Designing a nanobody against an ATP synthase delta/epsilon domain

The target is a protein from the Parcubacteria group that contains the N-terminal domain of the ATP synthase F1 delta/epsilon subunit. Its site is a surface of strands bordered by a histidine-rich loop.

Target sequence: MLCKILSPKGIEFEGEAKSFNVKTRVGEITILDHHHPLMTILERGSGIIETASGEHREIPIQSGFLEVSPANKLTVLVQ

The binder is a nanobody (VHH) of 121 residues, with this starting sequence: QVQLVESGGGVVQPGRSLRLSCAASGFVSSIYIMGWYRQAPGKQRELVARIYVSTGYINYADSVKGRFTISRDNSKNTMYLQMNSLKPEDTAVYYCAAEVPTDGGIAFVYWGQGTQVTVSS

Backbone model:
């Protein structure tokens, strides 16, 4: 899936991702490829990006918002 | 389906060690992530440690870094949590979890029954 993570400072991550693990109001979730559309509020914690090459990126999150679009795109807004 | 059985919990004094085990059975080849979570009385369940099966990447909660070590034995489908320098605030029920991909693109989480760890002076 194509992933873009934005903060007030700019682009924190942009690229192909295999998974994204994050804490939401209803619990911790792992988003994978071929997912249906989703919108949710993010809780304080870490977001873990697994890149297509198998690298892992940890993004600290105070609060945020996540959207999965029908076009297999993941957009994340963080603070 | 995936079945998870925890073991190794108990009552110990502060500063001591315990080793938890989680044996996985069933559709274990589909497991994407395994992890340990804990829930203390009156608190929400929280992450302790997580391991990505294919890459071996490990993520620890800040409160346990340097004291706890997650590991996995693929030949036995068993995950371990070595807990050193235990503190009273580590007292909780510890749960094993396994995450499996679904057609909906969100991983499904299987949970074990939990094992009690009590650290008291």
């Amino acid at each position: 899936m194509l992933c873009k993570i934005l903060s007030p400072k700019g682009i924190e991550f942009e690229g192909e991702a295999k998974s994204f693990n994050v804490k939401t109001r209803v619990g911790e979730i792992t988003i994978l490829d071929h997912h249906h559309p989703l919108m949710t509020i993010l809780e304080r914690g870490s977001g873990i990006i697994e890149t297509a090459s198998g690298e892992h990126r940890e993004i600290p999150i105070q609060s945020g918002f996540l959207e999965v679009s029908p076009a297999n795109k993941l957009t994340v807004l963080v603070q | 389906q995936v079945q998870l059985v925890e073991s190794g919990g108990g009552v110990v004094q502060p500063g001591r060690s315990l080793r938890l085990s989680c044996a996985a059975s069933g559709f274990v080849s589909s497991i994407y992530i395994m992890g340990w979570y804990r829930q203390a009385p009156g608190k929400q369940r929280e992450l302790v440690a997580r391991i990505y099966v294919s890459t071996g990447y490990i993520n620890y909660a800040d409160s346990v870094k340097g004291r706890f070590t997650i590991s996995r034995d693929n030949s036995k489908n068993t995950m371990y949590l070595q807990m050193n320098s235990l503190k009273p605030e580590d007292t909780a029920v510890y749960y094993c979890a396994a995450e499996v991909p679904t057609d909906g693109g969100i991983a499904f989480v299987y949970w074990g029954q939990g094992t009690q760890v009590t650290v008291s002076s």

Numbering is sequential along each chain and follows no antibody scheme. The target's strands present Ser19, Asn21, Glu28, Thr30, Ile48, Glu50, His56 and Glu58, and the loop contributes Leu32 through His36. The binder meets them with its three variable loops, CDR1 to CDR3, and with framework residue Tyr37.

All structures and binding outcomes here are computed predictions, and none is measured. Each mutant is built on and compared with the baseline, the best design so far. Substitutions are always in the binder.

1. Carrying p.Ala107Tyr, the binder is predicted to be much weaker than the baseline. Ala107, in CDR3, makes a main-chain hydrogen bond with the target's Thr30. With tyrosine there, no reliable complex emerges. Paired backbones lie close together, so there may be no room for a large ring. The starting design remains the baseline.

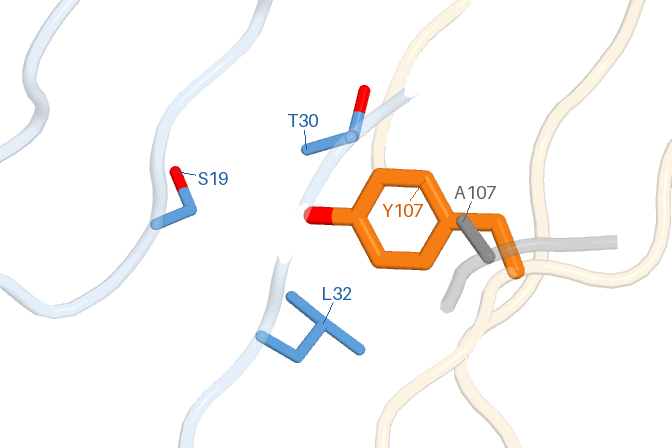
The p.Ala107Tyr substitution, with the old side chain in gray, the new one in orange and target residues Ser19, Thr30 and Leu32 in blue. Only one of the repeated predictions is pictured each time, with dashes for its possible hydrogen bonds; the text follows the consensus of the predictions, so the two can differ.

2. With p.Tyr57Ser and p.Gly104Thr, the mutant's modelled grip on the target is far looser than before. Tyr57 in CDR2 rests against the target's His56, while Gly104 in CDR3 hydrogen-bonds to the backbone of the target's His36. The mutant cannot be placed with confidence. Serine may give up useful packing, or branched threonine may strain the loop, but the two effects cannot be separated. Neither substitution is kept.

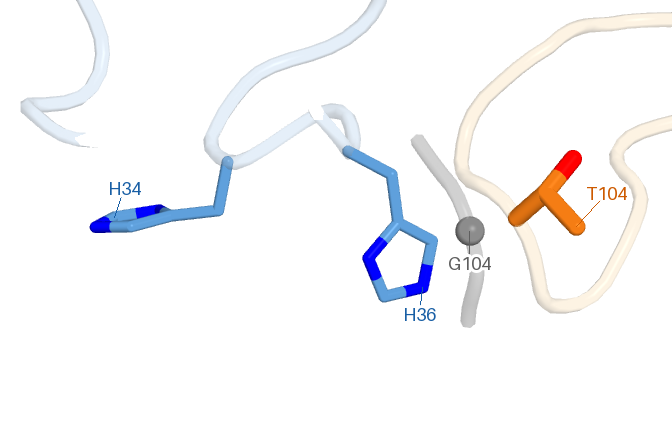
The p.Gly104Thr substitution beside target residues His34 and His36.

3. Predicted affinity following p.Tyr52Phe decreases sharply relative to the baseline. Tyr52 in CDR2 lies against the target's Ile48 and His56. Phenylalanine lacks only the hydroxyl, yet gives no dependable binding arrangement. The hydroxyl may suit the polar surroundings, but it shows no hydrogen bond to the target, so the contacts do not explain a loss this large. Tyrosine stays.

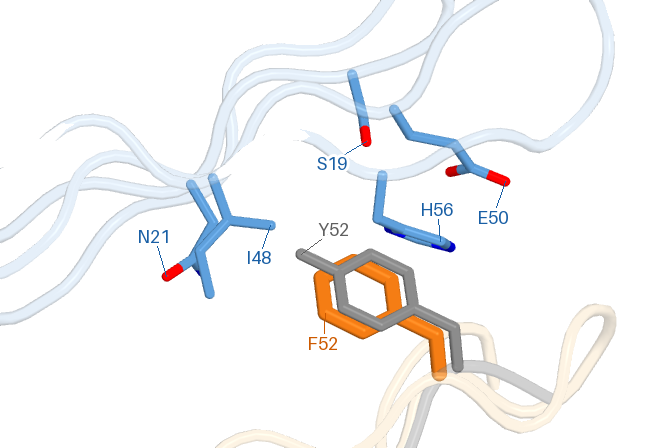
The p.Tyr52Phe substitution with target residues Ile48, Glu50 and His56.

4. When it comes to p.Glu99Tyr, computed binding gets much worse. Glu99 in CDR3 hydrogen-bonds to the target's Thr30, but also sits near the like charge of the target's Glu28. Tyrosine removes that charge, yet the mutant's position on the target becomes uncertain. Its bulk probably costs more than any relief from repulsion returns, and it is discarded.

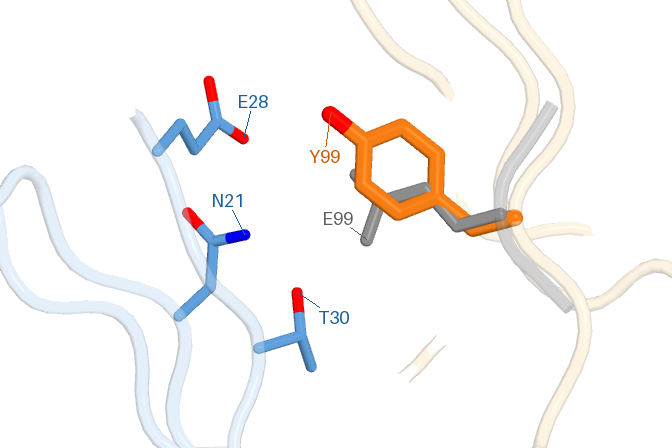
The p.Glu99Tyr substitution near target residues Asn21, Glu28 and Thr30.

5. The p.Thr55His mutant, modelled with the target, is seemingly a far weaker binder. Thr55 in CDR2 both touches and hydrogen-bonds to the target's His56. Histidine is also polar, but no convincing complex forms with it, perhaps because a larger ring cannot reproduce the short reach of threonine's hydroxyl. The baseline is unchanged.

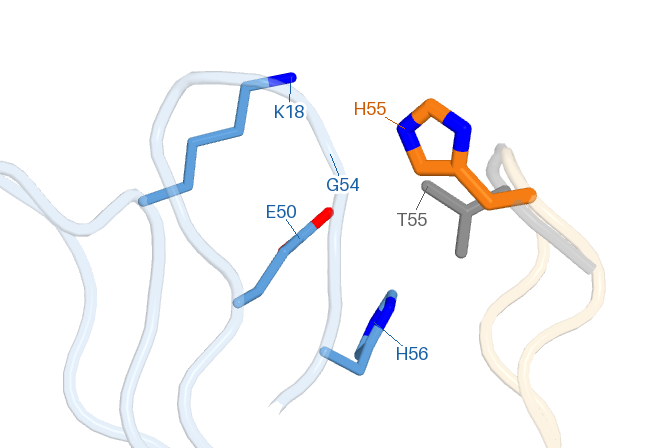
The p.Thr55His substitution with target residues Lys18, Glu50, Gly54 and His56.

6. Carrying p.Tyr52Met and p.Tyr57Asn, the binder is expected to be much weaker than the baseline. Both CDR2 tyrosines lean on the target's His56, and Tyr52 also reaches its Ile48. The mutant's placement is too doubtful to read new contacts. Flexible methionine and small asparagine may be poor stand-ins for flat rings, though neither can be blamed alone. Both are dropped.

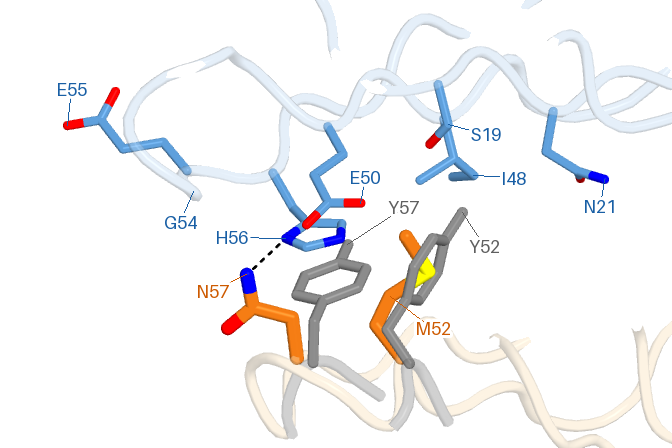
The p.Tyr52Met and p.Tyr57Asn substitutions with target residues Ile48, Glu50 and His56.

7. The p.Asp103Gly mutant's predicted grip on the target is tighter than before. Asp103 in CDR3 only grazes the target's His34, and glycine makes no lasting contact. The main-chain bond from binder Ala107 to target Thr30 also disappears, so the contacts do not account for the gain. Glycine may let the loop turn more easily. This mutant becomes the baseline.

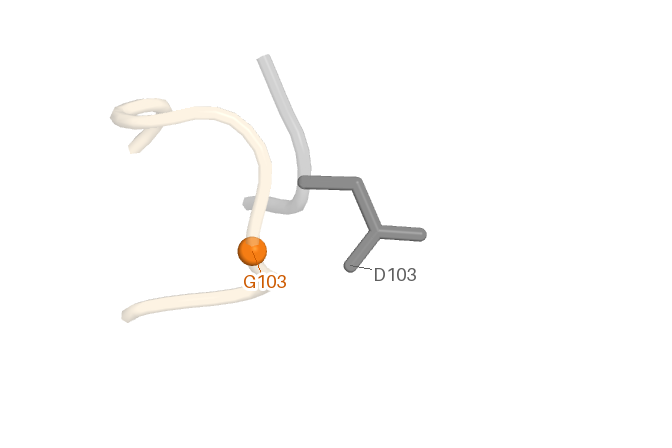
The p.Asp103Gly substitution, with no target residue near enough to be drawn.

8. With p.Tyr32Lys and p.Gly105Phe, modelled binding gets much worse. Tyr32 in CDR1 covers the target's Ser19 and Leu32 and hydrogen-bonds to its Glu50. Gly105 in CDR3 pairs with the backbone of that same leucine. The mutant has no trustworthy fit. Lysine could in principle pair with the glutamate but lacks a broad packing face, and phenylalanine may crowd the target's loop. Either could be responsible, and neither is kept.

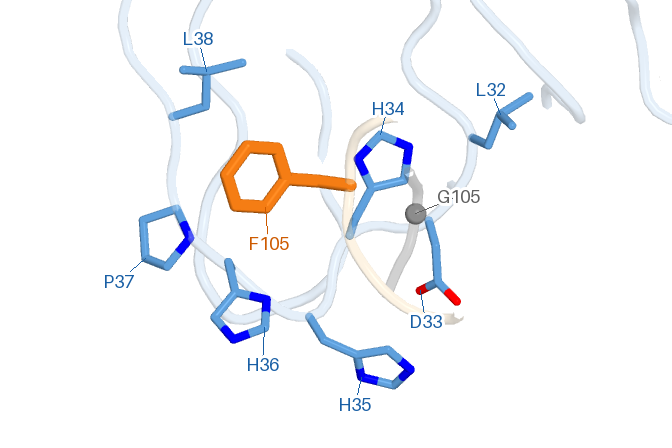
The p.Gly105Phe substitution beside target residues Leu32 through Leu38.

9. Computed affinity following p.Tyr32Arg and p.Arg50Tyr falls steeply from the baseline. The first substitution removes the CDR1 ring lying over the target's Ser19 and Leu32. The second removes a CDR2 arginine that hydrogen-bonds to the target's Asn21 and forms a salt bridge with its Glu28. No credible complex results. Losing the charge pair is plausibly costly, but that effect is not isolated here. The baseline stands.

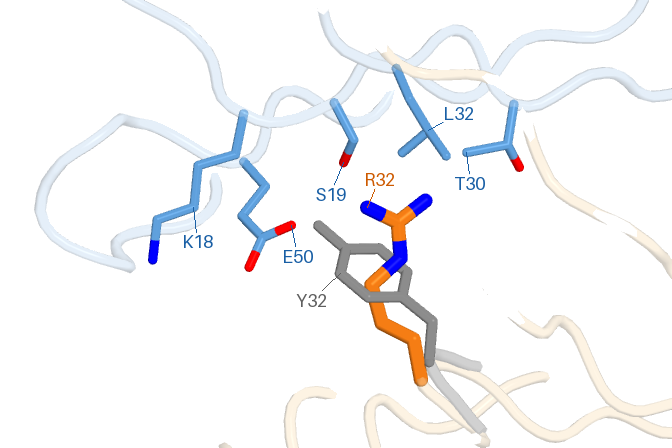
The p.Tyr32Arg substitution, laid onto the earlier design's pose, with target residues Ser19, Leu32 and Glu50.

10. The p.Glu99Gln mutant, modelled in complex with the target, is seemingly a stronger binder. Glutamine keeps the hydrogen bond to the target's Thr30 and adds one to its Glu28, where like charges previously faced each other. Unlike tyrosine, it removes the charge while preserving size and shape, which likely explains the difference. Elsewhere, binder Asn59 gains a hydrogen bond to target Glu58, binder Ile106 settles against target His35, and binder Ala107 regains its main-chain bond, while binder Tyr57 loses contact with target Ile48. The substitution joins p.Asp103Gly in the baseline.

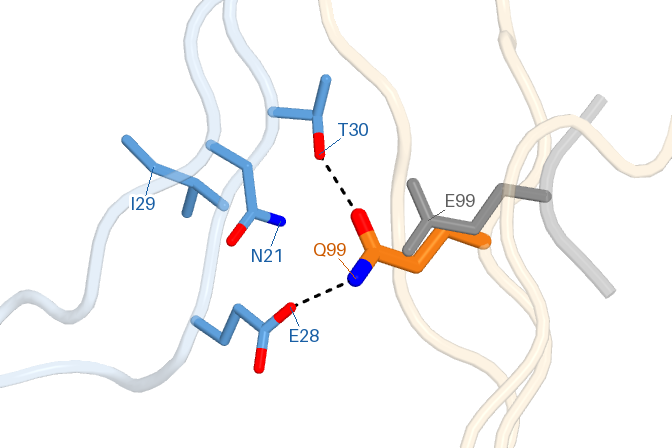
The p.Glu99Gln substitution with target residues Asn21, Glu28, Ile29 and Thr30.

11. Carrying p.Ser30Asn and p.Ile106Met, the binder is predicted to be stronger than the baseline. Position 30 in CDR1 has no persistent target contact before or after. In CDR3, methionine keeps isoleucine's contact with the target's His35 and also reaches its Ile29, although binder Gly104 loses its backbone bond to target His36. The longer, unbranched chain may fit this surface better, but neither substitution is tested alone. Both are carried forward.

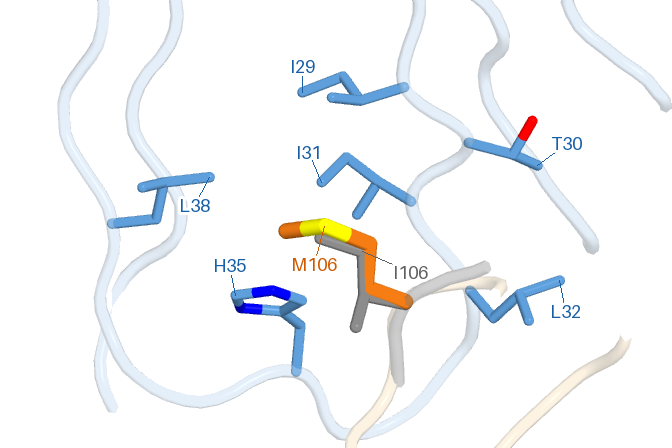
The p.Ile106Met substitution with target residues Ile29, Leu32, His35 and Leu38.

12. The p.Ser54Arg mutant's computed grip is about as tight as before. Ser54 in CDR2 just brushes the target's Glu50. Arginine could form a salt bridge there, but makes no stable contact and may simply face solvent. A nearby opposite charge does not guarantee a pairing. The baseline keeps serine.

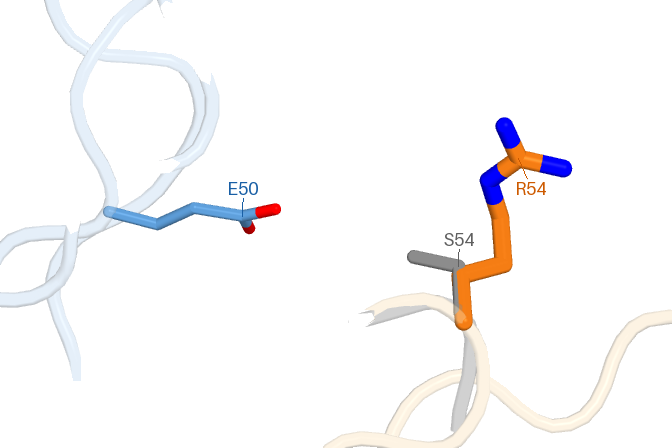
The p.Ser54Arg substitution near target residue Glu50.

13. Predicted affinity following p.Thr102Val increases relative to the baseline. This CDR3 substitution trades a hydroxyl for a methyl group, and neither residue consistently touches the target. Nearby, binder Gly104 recovers its backbone bond to target His36, while binder Met106 leaves target Ile29 and binder Ala107 loses its bond to target Thr30. The loop may settle differently, but these mixed changes offer no clear explanation. Valine enters the baseline.

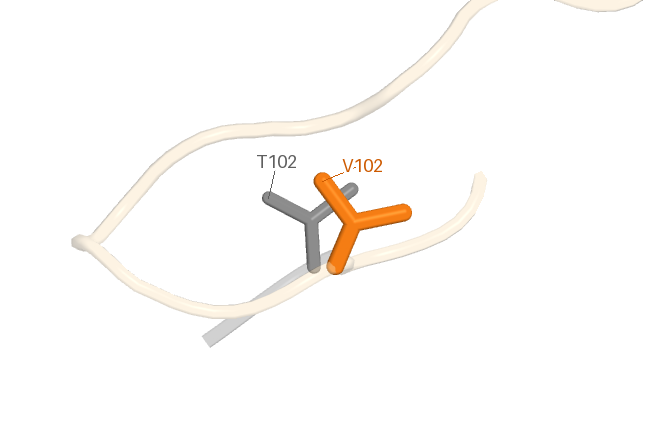
The p.Thr102Val substitution, with no target residue close enough to appear.

14. When it comes to p.Tyr32Glu with p.Gly105Ala, predicted binding gets far worse. In the baseline, Tyr32 hydrogen-bonds to the target's Ser19 and Glu50 and lies against its Ser19 and Leu32. Glutamate keeps none of this and may be repelled by the target's Glu50. Ala105 preserves glycine's backbone bond to target Leu32 and adds contact with target His35. Binder Ala107 regains its backbone bond, but binder Gly104 loses its own, and binder Arg50 stops packing against target Asn21. The lost tyrosine is a plausible cause, though alanine may contribute. Both substitutions are discarded.

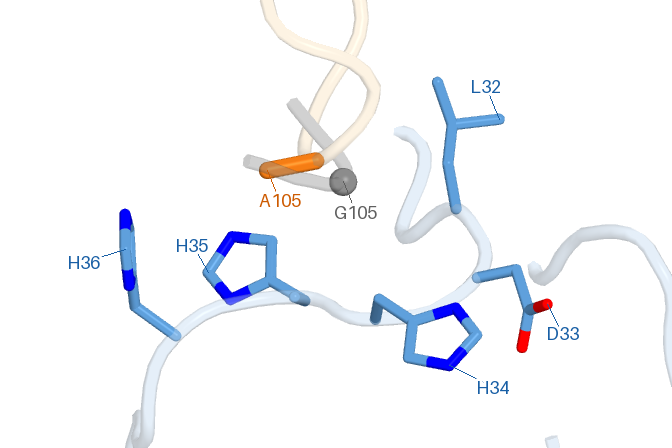
The p.Gly105Ala substitution beside target residues Leu32 through His36.

15. The p.Tyr52Arg mutant, modelled in the complex, is seemingly a much weaker binder. Arginine still lies against the target's His56, hydrogen-bonds to it and to target Ser19, and forms a salt bridge with target Glu50. Binder Arg50 also gains packing against target Glu28. However, tyrosine's contact with target Ile48 is gone, as is the hydrogen bond from binder Thr55 to target His56. Polar groups must shed water to pair, so the new bonds may not repay the lost packing. Tyrosine is retained.

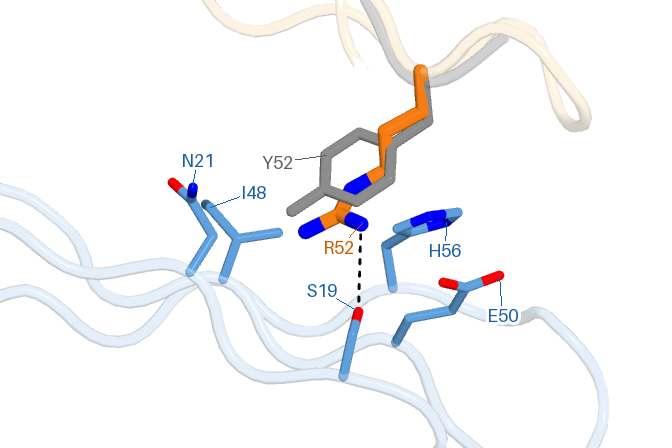
The p.Tyr52Arg substitution with target residues Ser19, Ile48, Glu50 and His56.

16. Carrying p.Tyr52Leu, the binder is expected to be far weaker than the baseline. Leucine loses tyrosine's contact with the target's Ile48 and only skims its Glu50 and His56. Being hydrophobic is apparently not enough without tyrosine's reach and shape. The baseline stays as it is.

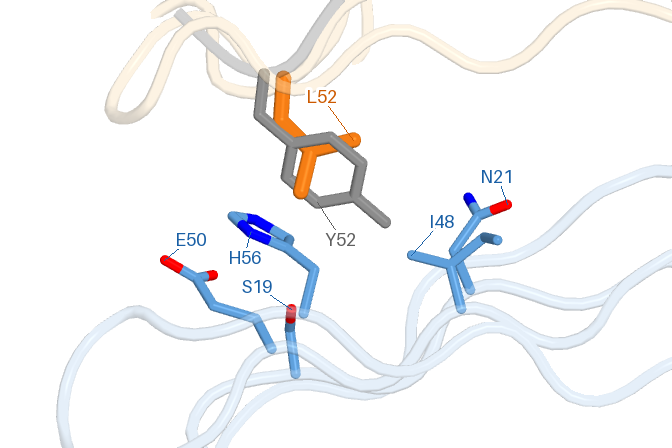
The p.Tyr52Leu substitution near target residues Ile48, Glu50 and His56.

17. The p.Tyr52Gln mutant's modelled grip is much looser than before. Glutamine hydrogen-bonds to the target's Glu50 and His56 and still rests on the histidine, while binder Arg50 gains packing against target Glu28. Again the contact with target Ile48 is missing. Since phenylalanine also fares badly, this position seems to need the whole tyrosine, ring and hydroxyl together. The substitution is not kept.

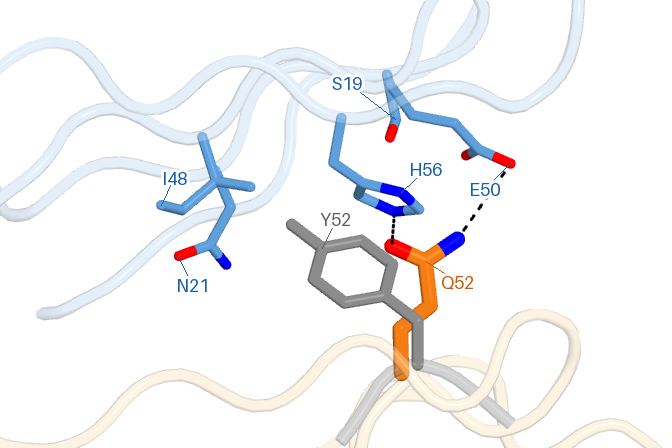
The p.Tyr52Gln substitution beside target residues Ile48, Glu50 and His56.

The best design overall is mutant 13, which carries p.Ser30Asn, p.Glu99Gln, p.Thr102Val, p.Asp103Gly and p.Ile106Met. It is predicted to bind far better than the starting design, and its interface is modelled with confidence.

Final sequence: QVQLVESGGGVVQPGRSLRLSCAASGFVSNIYIMGWYRQAPGKQRELVARIYVSTGYINYADSVKGRFTISRDNSKNTMYLQMNSLKPEDTAVYYCAAQVPVGGGMAFVYWGQGTQVTVSS

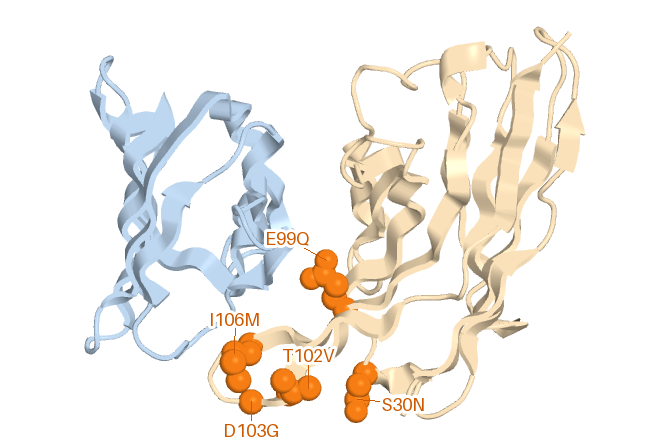
The whole final complex, with the target in pale blue, the binder in pale orange and the side chains that differ from the start as orange spheres.

Over the target's strands, the predictions favor a binder rich in tyrosine: Tyr32 against target Ser19, Leu32 and Glu50, and Tyr52 and Tyr57 against target Ile48 and His56. Small polar residues support them, with binder Thr55 bonding to target His56 and binder Asn59 to target Glu58. Around the target's acidic Glu28, they favor hydrogen-bond donors and positive charge, supplied by binder Tyr37, Arg50 and Gln99.

Along the target's loop, they favor backbone pairing through binder Gly104 and Gly105, flanked by nonpolar packing from Pro101 and Met106. Valine at binder position 102 and glycine at 103 also help, apparently indirectly. In the binder, the predictions argue against replacing Tyr52, even for extra hydrogen bonds, against a negative charge at 99, and against bulky rings at 55, 99 or 107. Substitutions at 32, 50, 57, 104 and 105 also look risky, although that evidence comes only from double mutants.